The target was SufT, an auxiliary factor in iron-sulfur protein maturation, from the Bacteroidota/Chlorobiota group; the sequence used may represent a single domain. The site comprised loops and adjoining helices, where exposed methionine, leucine and proline side chains lay among acidic ones. The binder was an antibody Fv. All structures and binding effects described here were computed, and none was measured.

Target sequence: MSRERTPKEQELFLKLKGVIDPELMVNIIDLGLVYDVKIDEEKNIIHVEMTLTSPGCPMGDMIMEDIKQLIINNYTEYEPDIQLIWNPPWTLENLTEDGKRFLNR

Starting Fv: VH: EVKLVESGGGLVQPGGSLKLSCAASGITYDFPTSSWVRQTPEKRLEWVAYISKNGGGTYYPDTVKGRFTISRDNAKNSLYLQMSSLRSEDTAMYYCARLAYDTDTGRPRDVWGAGTTVTVSS VL: DIQMTQSPSSLSASLGGKVTITCKASQDINKWLAWYQHKPGKGPRLLIQYTSILLPDIPSRFTGSGSGRDYSFSISNLEPEDIAIYYCLQKWSPYTFGGGTQLEIK

This is the structural model for those sequences.
């Protein structure tokens, strides 16, 4: 991320580590699926910019639902807005250093 | 350490109903996703139901959609498969499969039970 | 649905030997392929995910490779405990298994 996250955005980013991709058994942050989180305090909208490992896999819908529920439950005044980005496609290069350790552990 | 035990299988006539259960024992893991998978007498495997942690995200292949319902009780660490309008081709060994996730260590485990047999026969 | 054609349906090999099982997908699955081992009386066991990534505690004598539509799984230095049915599973699209390969040790 090239910009600094606010404290609330950083808290949410860390909470998203609780969302697990069942196909590789790594959380979505360390799998590199989440590109950005932005909290619009004026409109009370939480934007999540992300990708998925495969456009056809039904696990993607489950991941997005888990993110929505996480936001609804922990940030009750905010409406979730999940924005899917397909280019560039996800690859193993997206993993964080911790993601690589989790995958090979 | 984590073990899954299926129950509720048996002999049932076509058109009948049956409810399978899967209990997790000796475990304090989180289960982010849970599934039922079946093995036919011909030894073919088929993933027949998925459910997310919150229970709102489910998926069924067309072979069982509308006839099978997956559900979970997080307080009891239990997973269920309600089967209705059963057909002879539903005869199989049914396995409970769950991703067990240790939230303290981030260590995941792919865990399967030993299965329960469902026979659909006149 | 993506169909997975697994070959051979059965094979027999000697202790200490090596076997190779293949799976061909009906379309490109972009390396989203897993390998499972299934023994009587137990549930399936995941061995390899994403073509070649071994799960923890899986011996390095199990290997996987492939790309596109064509994937391979090998077991070297065969041991008696390797007697099982092996399945590939594609995860690119709604999950589908290959037909399975029964391994016997002679």
């Amino acid at each position: 991320m090239s910009r600094e996250r606010t404290p609330k955005e950083q808290e949410l980013f860390l909470k998203l580590k609780g969302v697990i991709d069942p196909e590789l058994m790594v959380n979505i942050i360390d799998l590199g699926l989440v590109y950005d989180v932005k909290i619009d305090e004026e409109k009370n909208i939480i934007h999540v910019e992300m990708t998925l490992t495969s456009p056809g896999c039904p696990m993607g819908d489950m991941i997005m639902e888990d993110i929505k529920q996480l936001i609804i439950n922990n940030y009750t005044e905010y409406e979730p807005d999940i924005q899917l980005i397909w280019n560039p496609p996800w690859t193993l290069e997206n993993l964080t250093e911790d993601g690589k350790r989790f995958l090979n552990r | 350490e984590v073990k899954l035990v299926e129950s509720g299988g048996g002999l049932v006539q076509p058109g009948g109903s049956l409810k399978l259960s899967c209990a997790a024992s000796g475990i304090t893991y989180d289960f982010p996703t849970s599934s039922w998978v079946r093995q036919t007498p011909e030894k073919r495997l088929e993933w027949v139901a998925y459910i997310s942690k919150n229970g709102g995200g489910t998926y069924y292949p067309d072979t069982v959609k509308g006839r099978f319902t997956i559900s979970r009780d997080n307080a009891k660490n239990s997973l269920y498969l309600q089967m209705s309008s059963l057909r002879s081709e539903d005869t199989a060994m049914y396995y409970c499969a769950r991703l067990a996730y240790d939230t303290d260590t981030g260590r995941p485990r792919d865990v399967w039970g030993a299965g329960t047999t469902v026979t659909v026969s006149s | 649905d993506i169909q997975m054609t697994q070959s051979p349906s059965s094979l027999s090999a000697s202790l200490g030997g090596k076997v190779t099982i293949t799976c061909k997908a009906s379309q490109d699955i972009n390396k989203w392929l897993a390998w499972y081992q299934h023994k009587p009386g137990k549930g399936p066991r995941l061995l390899i995910q994403y073509t070649s990534i071994l799960l923890p505690d899986i011996p390095s004598r199990f290997t996987g490779s492939g790309s596109g539509r064509d994937y391979s799984f090998s077991i070297s230095n065969l041991e008696p405990e390797d007697i099982a049915i092996y399945y590939c599973l594609q995860k690119w699209s709604p999950y589908t298994f290959g037909g399975g390969t029964q391994l016997e040790i002679k």

Residues were numbered sequentially along each chain, without an antibody numbering scheme. Each mutant was compared with the reference, the best design up to that point.

## Mutant 1: heavy-chain Tyr101Lys

Heavy-chain Tyr101Lys was evaluated, and the verdict was a predicted loss of binding. The CDR-H3 tyrosine had packed against target Ile20, whereas the lysine could not be modelled reliably at the interface. A flexible, charged side chain was probably a poor substitute for an aromatic face beside isoleucine. The starting design remained the reference.

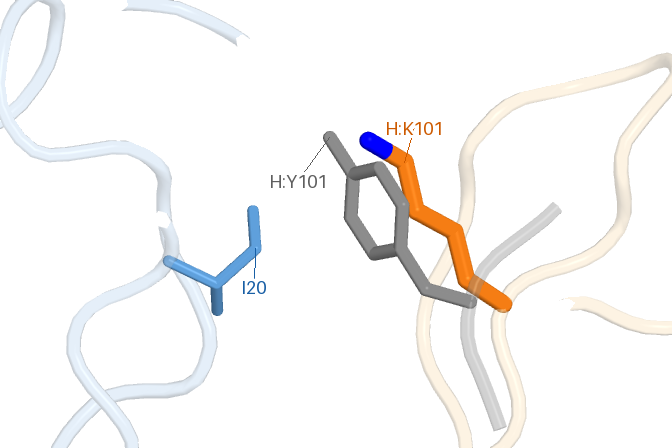
Heavy-chain Tyr101Lys near target Ile20, with the old side chain in gray, the new one in orange and target residues in blue. Each close-up shows one of several predicted models, with close polar atoms joined by dashes; the text follows the consensus of the predictions, so the two can differ.

## Mutant 2: heavy-chain Pro32Gly

The predicted change in binding for heavy-chain Pro32Gly was an increase. The CDR-H1 proline had rested on target Ile20, and glycine made no consistent target contact. However, heavy-chain Thr33 now reached target Met59 and heavy-chain Pro108 reached Ile20, although light-chain Trp92 lost its backbone hydrogen bond to target Ser54. Removing the rigid ring may have let neighboring residues settle more closely. This mutant became the reference.

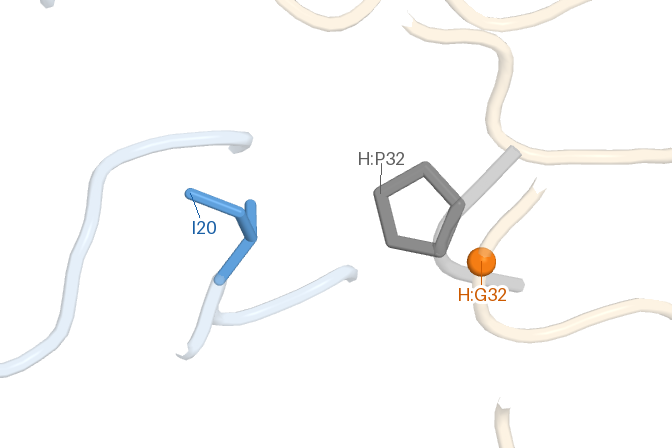
Heavy-chain Pro32Gly, shown with target Ile20.

## Mutant 3: heavy-chain Asn54Ser

The effect of heavy-chain Asn54Ser on predicted binding was favorable. The CDR-H2 serine kept asparagine's packing against target Gln69 and added a backbone hydrogen bond to target Asp66, perhaps because a smaller side chain let the loop approach the helix. Elsewhere, light-chain Leu55 met target Met25 and light-chain Trp92 regained its bond to target Ser54, while light-chain Trp32 lost one to the backbone of target Thr53. The replacement was carried forward.

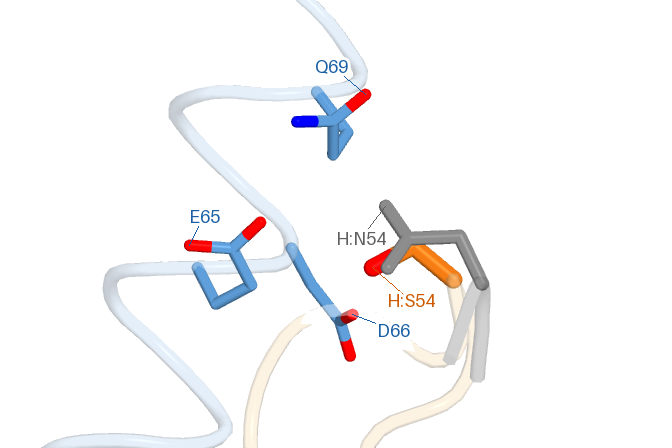
Heavy-chain Asn54Ser beside target Glu65, Asp66 and Gln69.

## Mutant 4: light-chain Gln49Glu

For light-chain Gln49Glu, the verdict was a large predicted loss. This framework glutamine had packed against target Leu24, but glutamate only grazed Leu24 and Glu23. As the two side chains are similar in shape, the likely cause was a negative charge placed beside a hydrophobic residue and another carboxylate. New contacts from heavy-chain Tyr50 to target Pro58 and from light-chain Trp32 to the target Thr53 backbone did not compensate. Glutamine was retained.

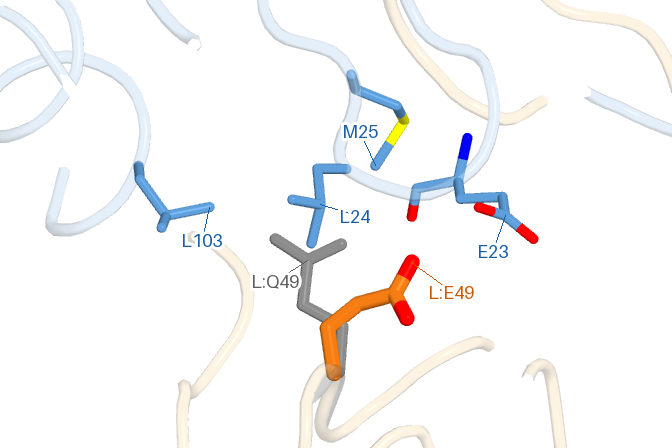
Light-chain Gln49Glu with target Glu23, Leu24, Met25 and Leu103.

## Mutant 5: heavy-chain Gly56Leu

Predicted binding showed essentially no change with heavy-chain Gly56Leu. The CDR-H2 glycine had made only marginal contact with target Glu65, whereas leucine packed against both Glu65 and Gln69. Heavy-chain Ser54, however, lost its backbone hydrogen bond to target Asp66. Hydrophobic bulk may have offered little against these polar partners, and the reference was unchanged.

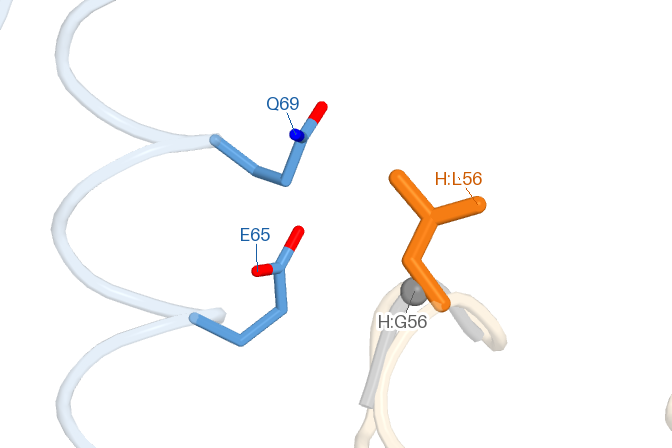
Heavy-chain Gly56Leu next to target Glu65 and Gln69.

## Mutant 6: light-chain Pro94Gln

The effect of light-chain Pro94Gln on computed binding was detrimental. Both residues lay only in light contact with target Gly56 and Pro58, so the contacts did not explain the result. Proline may have helped to hold the shape of CDR-L3, whose neighboring residues engaged the target. It was kept.

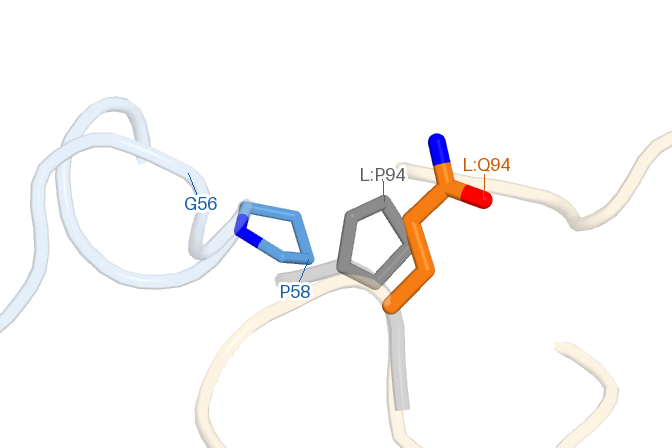
Light-chain Pro94Gln, shown with target Gly56 and Pro58.

## Mutant 7: light-chain Tyr50Trp

Evaluation of light-chain Tyr50Trp returned a predicted loss. The CDR-L2 tyrosine had packed against target Leu92, and tryptophan touched both Leu92 and Leu24. The extra contact left the loss unexplained, although the larger indole may have fitted awkwardly between the leucines. The replacement was discarded.

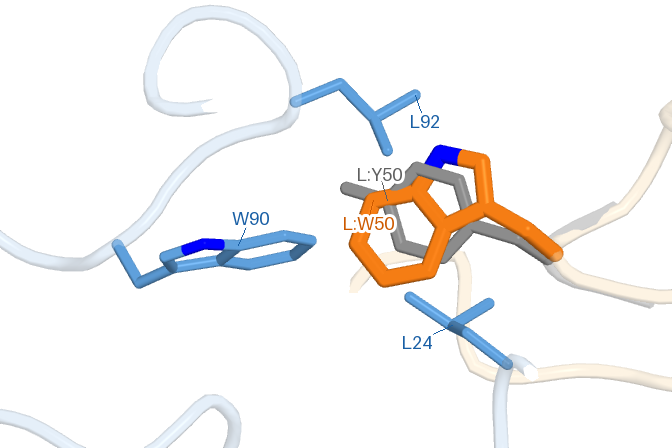
Light-chain Tyr50Trp among target Leu24, Trp90 and Leu92.

## Mutant 8: light-chain Tyr50Phe

The predicted change in binding for light-chain Tyr50Phe was negligible. Phenylalanine preserved the contact with target Leu92 and also reached target Trp90. Together with the tryptophan mutant, this suggested that a single aromatic ring suited this hydrophobic patch and that the hydroxyl contributed little. The reference kept its tyrosine.

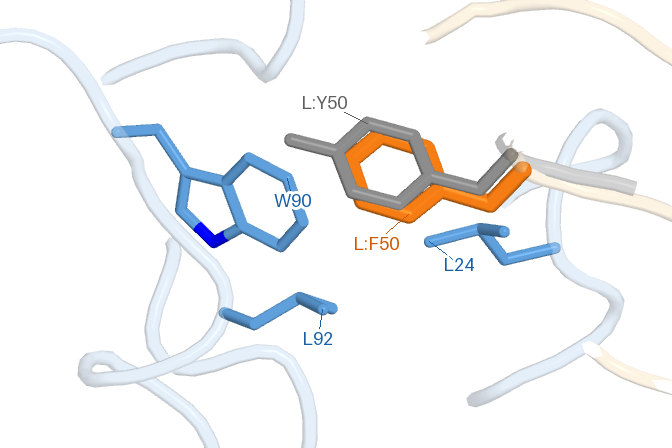
Light-chain Tyr50Phe among target Leu24, Trp90 and Leu92.

## Mutant 9: light-chain Tyr95Phe

The effect of light-chain Tyr95Phe on predicted binding was strongly detrimental. The CDR-L3 tyrosine had hydrogen-bonded to target Glu23 while packing against Glu23, Pro58 and Met59. Phenylalanine packed against Glu23, Cys57 and Met59 but could not form the bond, which probably left the carboxylate short of a polar partner.

Heavy-chain Thr33 also lost contact with target Met59. Gains by heavy-chain Tyr50 at target Met62, light-chain Tyr50 at target Leu24 and light-chain Trp32 at the target Thr53 backbone were insufficient. Tyrosine was retained.

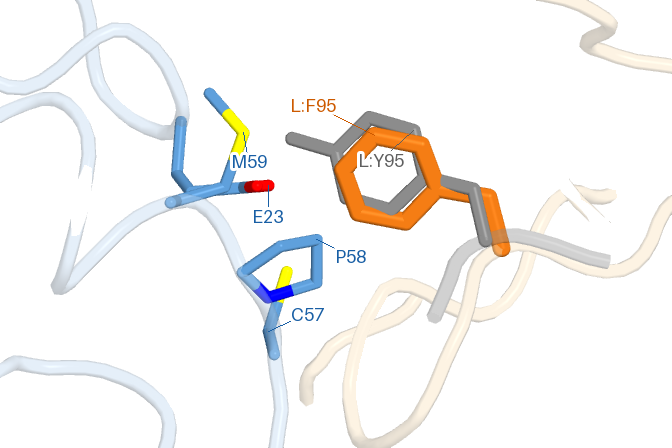
Light-chain Tyr95Phe with target Glu23, Cys57, Pro58 and Met59.

## Mutant 10: heavy-chain Gly57Ala

For heavy-chain Gly57Ala, the verdict was a predicted gain. The CDR-H2 glycine had only brushed target Met62 and Glu65, whereas alanine packed against both. Its methyl group apparently filled a small gap against the helix, outweighing the loss of the backbone hydrogen bond from heavy-chain Ser54 to target Asp66. This mutant became the reference.

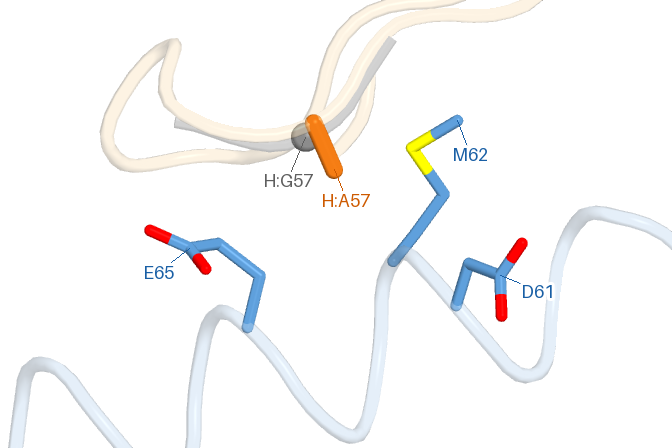
Heavy-chain Gly57Ala facing target Asp61, Met62 and Glu65.

## Mutant 11: light-chain Leu55Val

No appreciable change in binding was predicted for light-chain Leu55Val. In the current reference, this CDR-L2 leucine just reached target Met25, and the shorter valine made no persistent contact. Heavy-chain Asp110 also lost its packing against Met25. Both contacts seemed to be peripheral, and the replacement was not adopted.

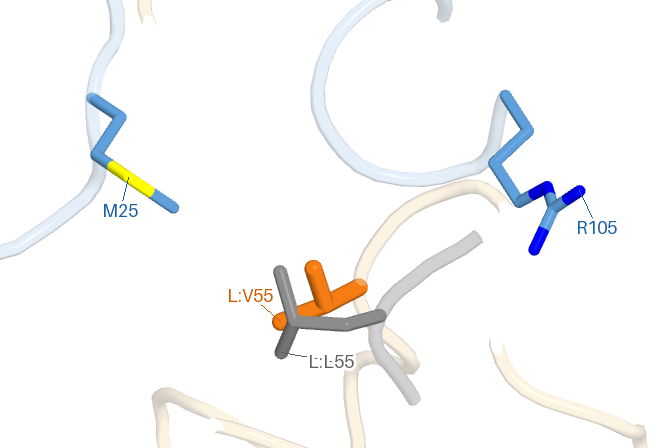
Light-chain Leu55Val, shown with target Met25 and Arg105.

## Mutant 12: heavy-chain Tyr59Phe

The effect of heavy-chain Tyr59Phe on modelled binding was neutral. Either CDR-H2 ring packed against target Pro58, as aromatic faces commonly do with proline. Unlike light-chain Tyr95, this tyrosine formed no hydrogen bond to the target, which probably made its hydroxyl dispensable. The reference stood.

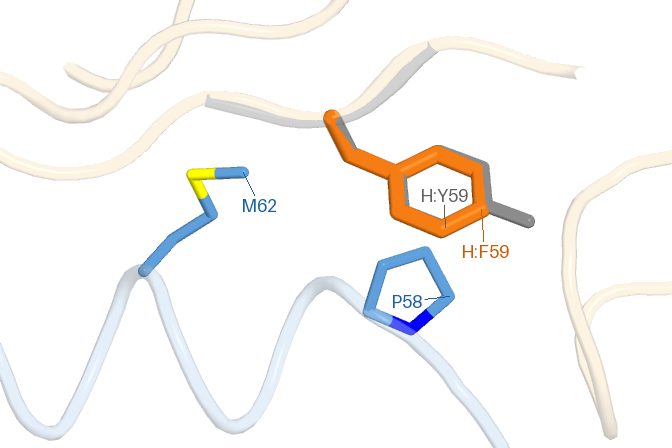
Heavy-chain Tyr59Phe near target Pro58 and Met62.

## Mutant 13: heavy-chain Ser52Ala

Heavy-chain Ser52Ala received a neutral verdict for predicted binding. Serine and alanine both packed against target Met62 and Glu65, and heavy-chain Tyr50 gained a contact with target Pro58. This CDR-H2 position appeared to contribute through close packing rather than through its hydroxyl. Serine was left in place.

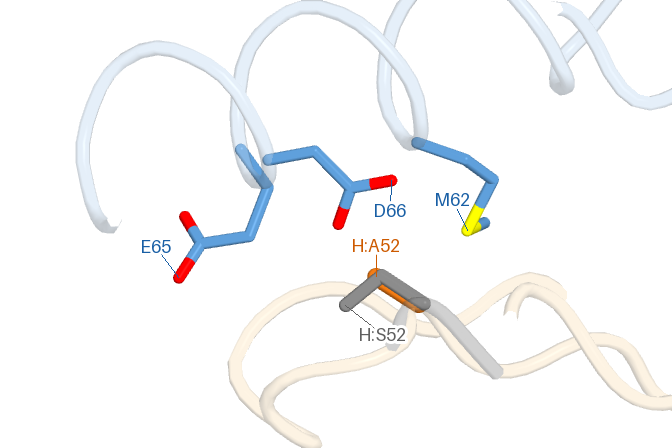
Heavy-chain Ser52Ala beside target Met62, Glu65 and Asp66.

## Mutant 14: heavy-chain Arg109Phe

The predicted change in binding for heavy-chain Arg109Phe was a large decrease. Arginine and phenylalanine each made only slight contact with target Met25, so the direct contacts offered no explanation. The arginine may have supported the conformation of CDR-H3 or supplied useful positive charge near an acidic target. The replacement was rejected.

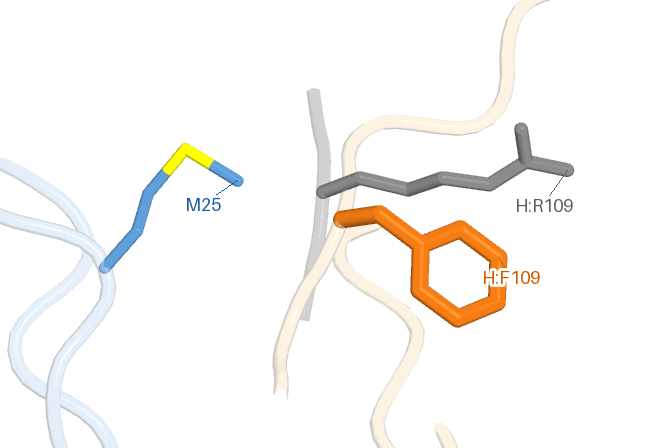
Heavy-chain Arg109Phe, shown with target Met25.

## Mutant 15: light-chain Lys91Arg

The effect of light-chain Lys91Arg on predicted binding was neutral. Like lysine, arginine packed against target Glu23 and hydrogen-bonded to its backbone. Either long, basic donor therefore seemed adequate at this CDR-L3 position, and lysine was kept.

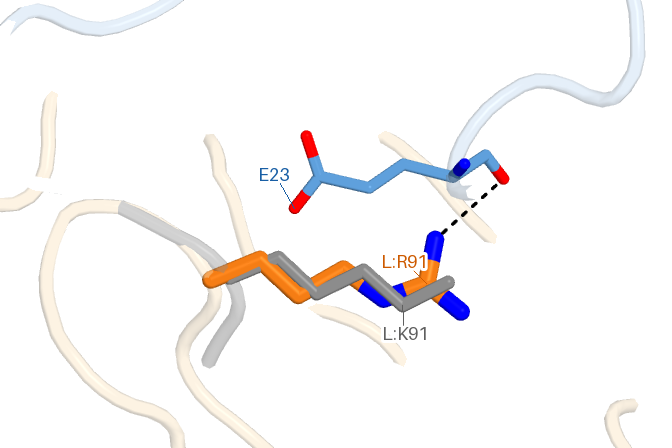
Light-chain Lys91Arg against target Glu23.

## Final design and target preferences

The best design combined heavy-chain Pro32Gly + Asn54Ser + Gly57Ala with an unchanged light chain. It was predicted to bind far better than the starting Fv, and its interface was modelled with confidence.

Final Fv: VH: EVKLVESGGGLVQPGGSLKLSCAASGITYDFGTSSWVRQTPEKRLEWVAYISKSGGATYYPDTVKGRFTISRDNAKNSLYLQMSSLRSEDTAMYYCARLAYDTDTGRPRDVWGAGTTVTVSS VL: DIQMTQSPSSLSASLGGKVTITCKASQDINKWLAWYQHKPGKGPRLLIQYTSILLPDIPSRFTGSGSGRDYSFSISNLEPEDIAIYYCLQKWSPYTFGGGTQLEIK

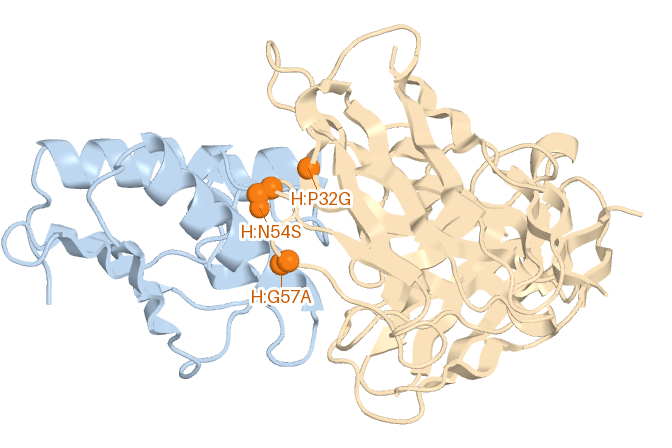
The final complex, with the target in pale blue, the binder in pale orange and side chains that differ from the start as orange spheres.

Around target Glu23 and Leu24, the predictions favored a hydrogen-bonding tyrosine at light-chain 95, lysine or arginine at light-chain 91 and uncharged glutamine at light-chain 49. They also favored aromatic cover for hydrophobic surfaces: tyrosine at heavy-chain 101 for target Ile20, and tyrosine or phenylalanine at heavy-chain 59 for target Pro58 and at light-chain 50 for target Leu92. Heavy-chain Thr33, Tyr50, Leu99 and Pro108 and light-chain Trp32 and Trp92 supplied further packing but were not varied.

Along the target helix from Met62 to Gln69, small CDR-H2 residues were preferred: serine or alanine at heavy-chain 52, serine at 54 and alanine at 57. In the final model, heavy-chain Ser54 hydrogen-bonded to target Glu65, and the heavy-chain Lys53 backbone to target Asp66. Glycine was favored over proline at heavy-chain 32.

The predictions argued most strongly against a negative charge at light-chain 49, removal of the light-chain Tyr95 hydroxyl and phenylalanine in place of heavy-chain Arg109. They also disfavored lysine at heavy-chain 101, tryptophan at light-chain 50 and glutamine in place of light-chain Pro94. Overall, they favored a close fit with satisfied polar groups over added bulk.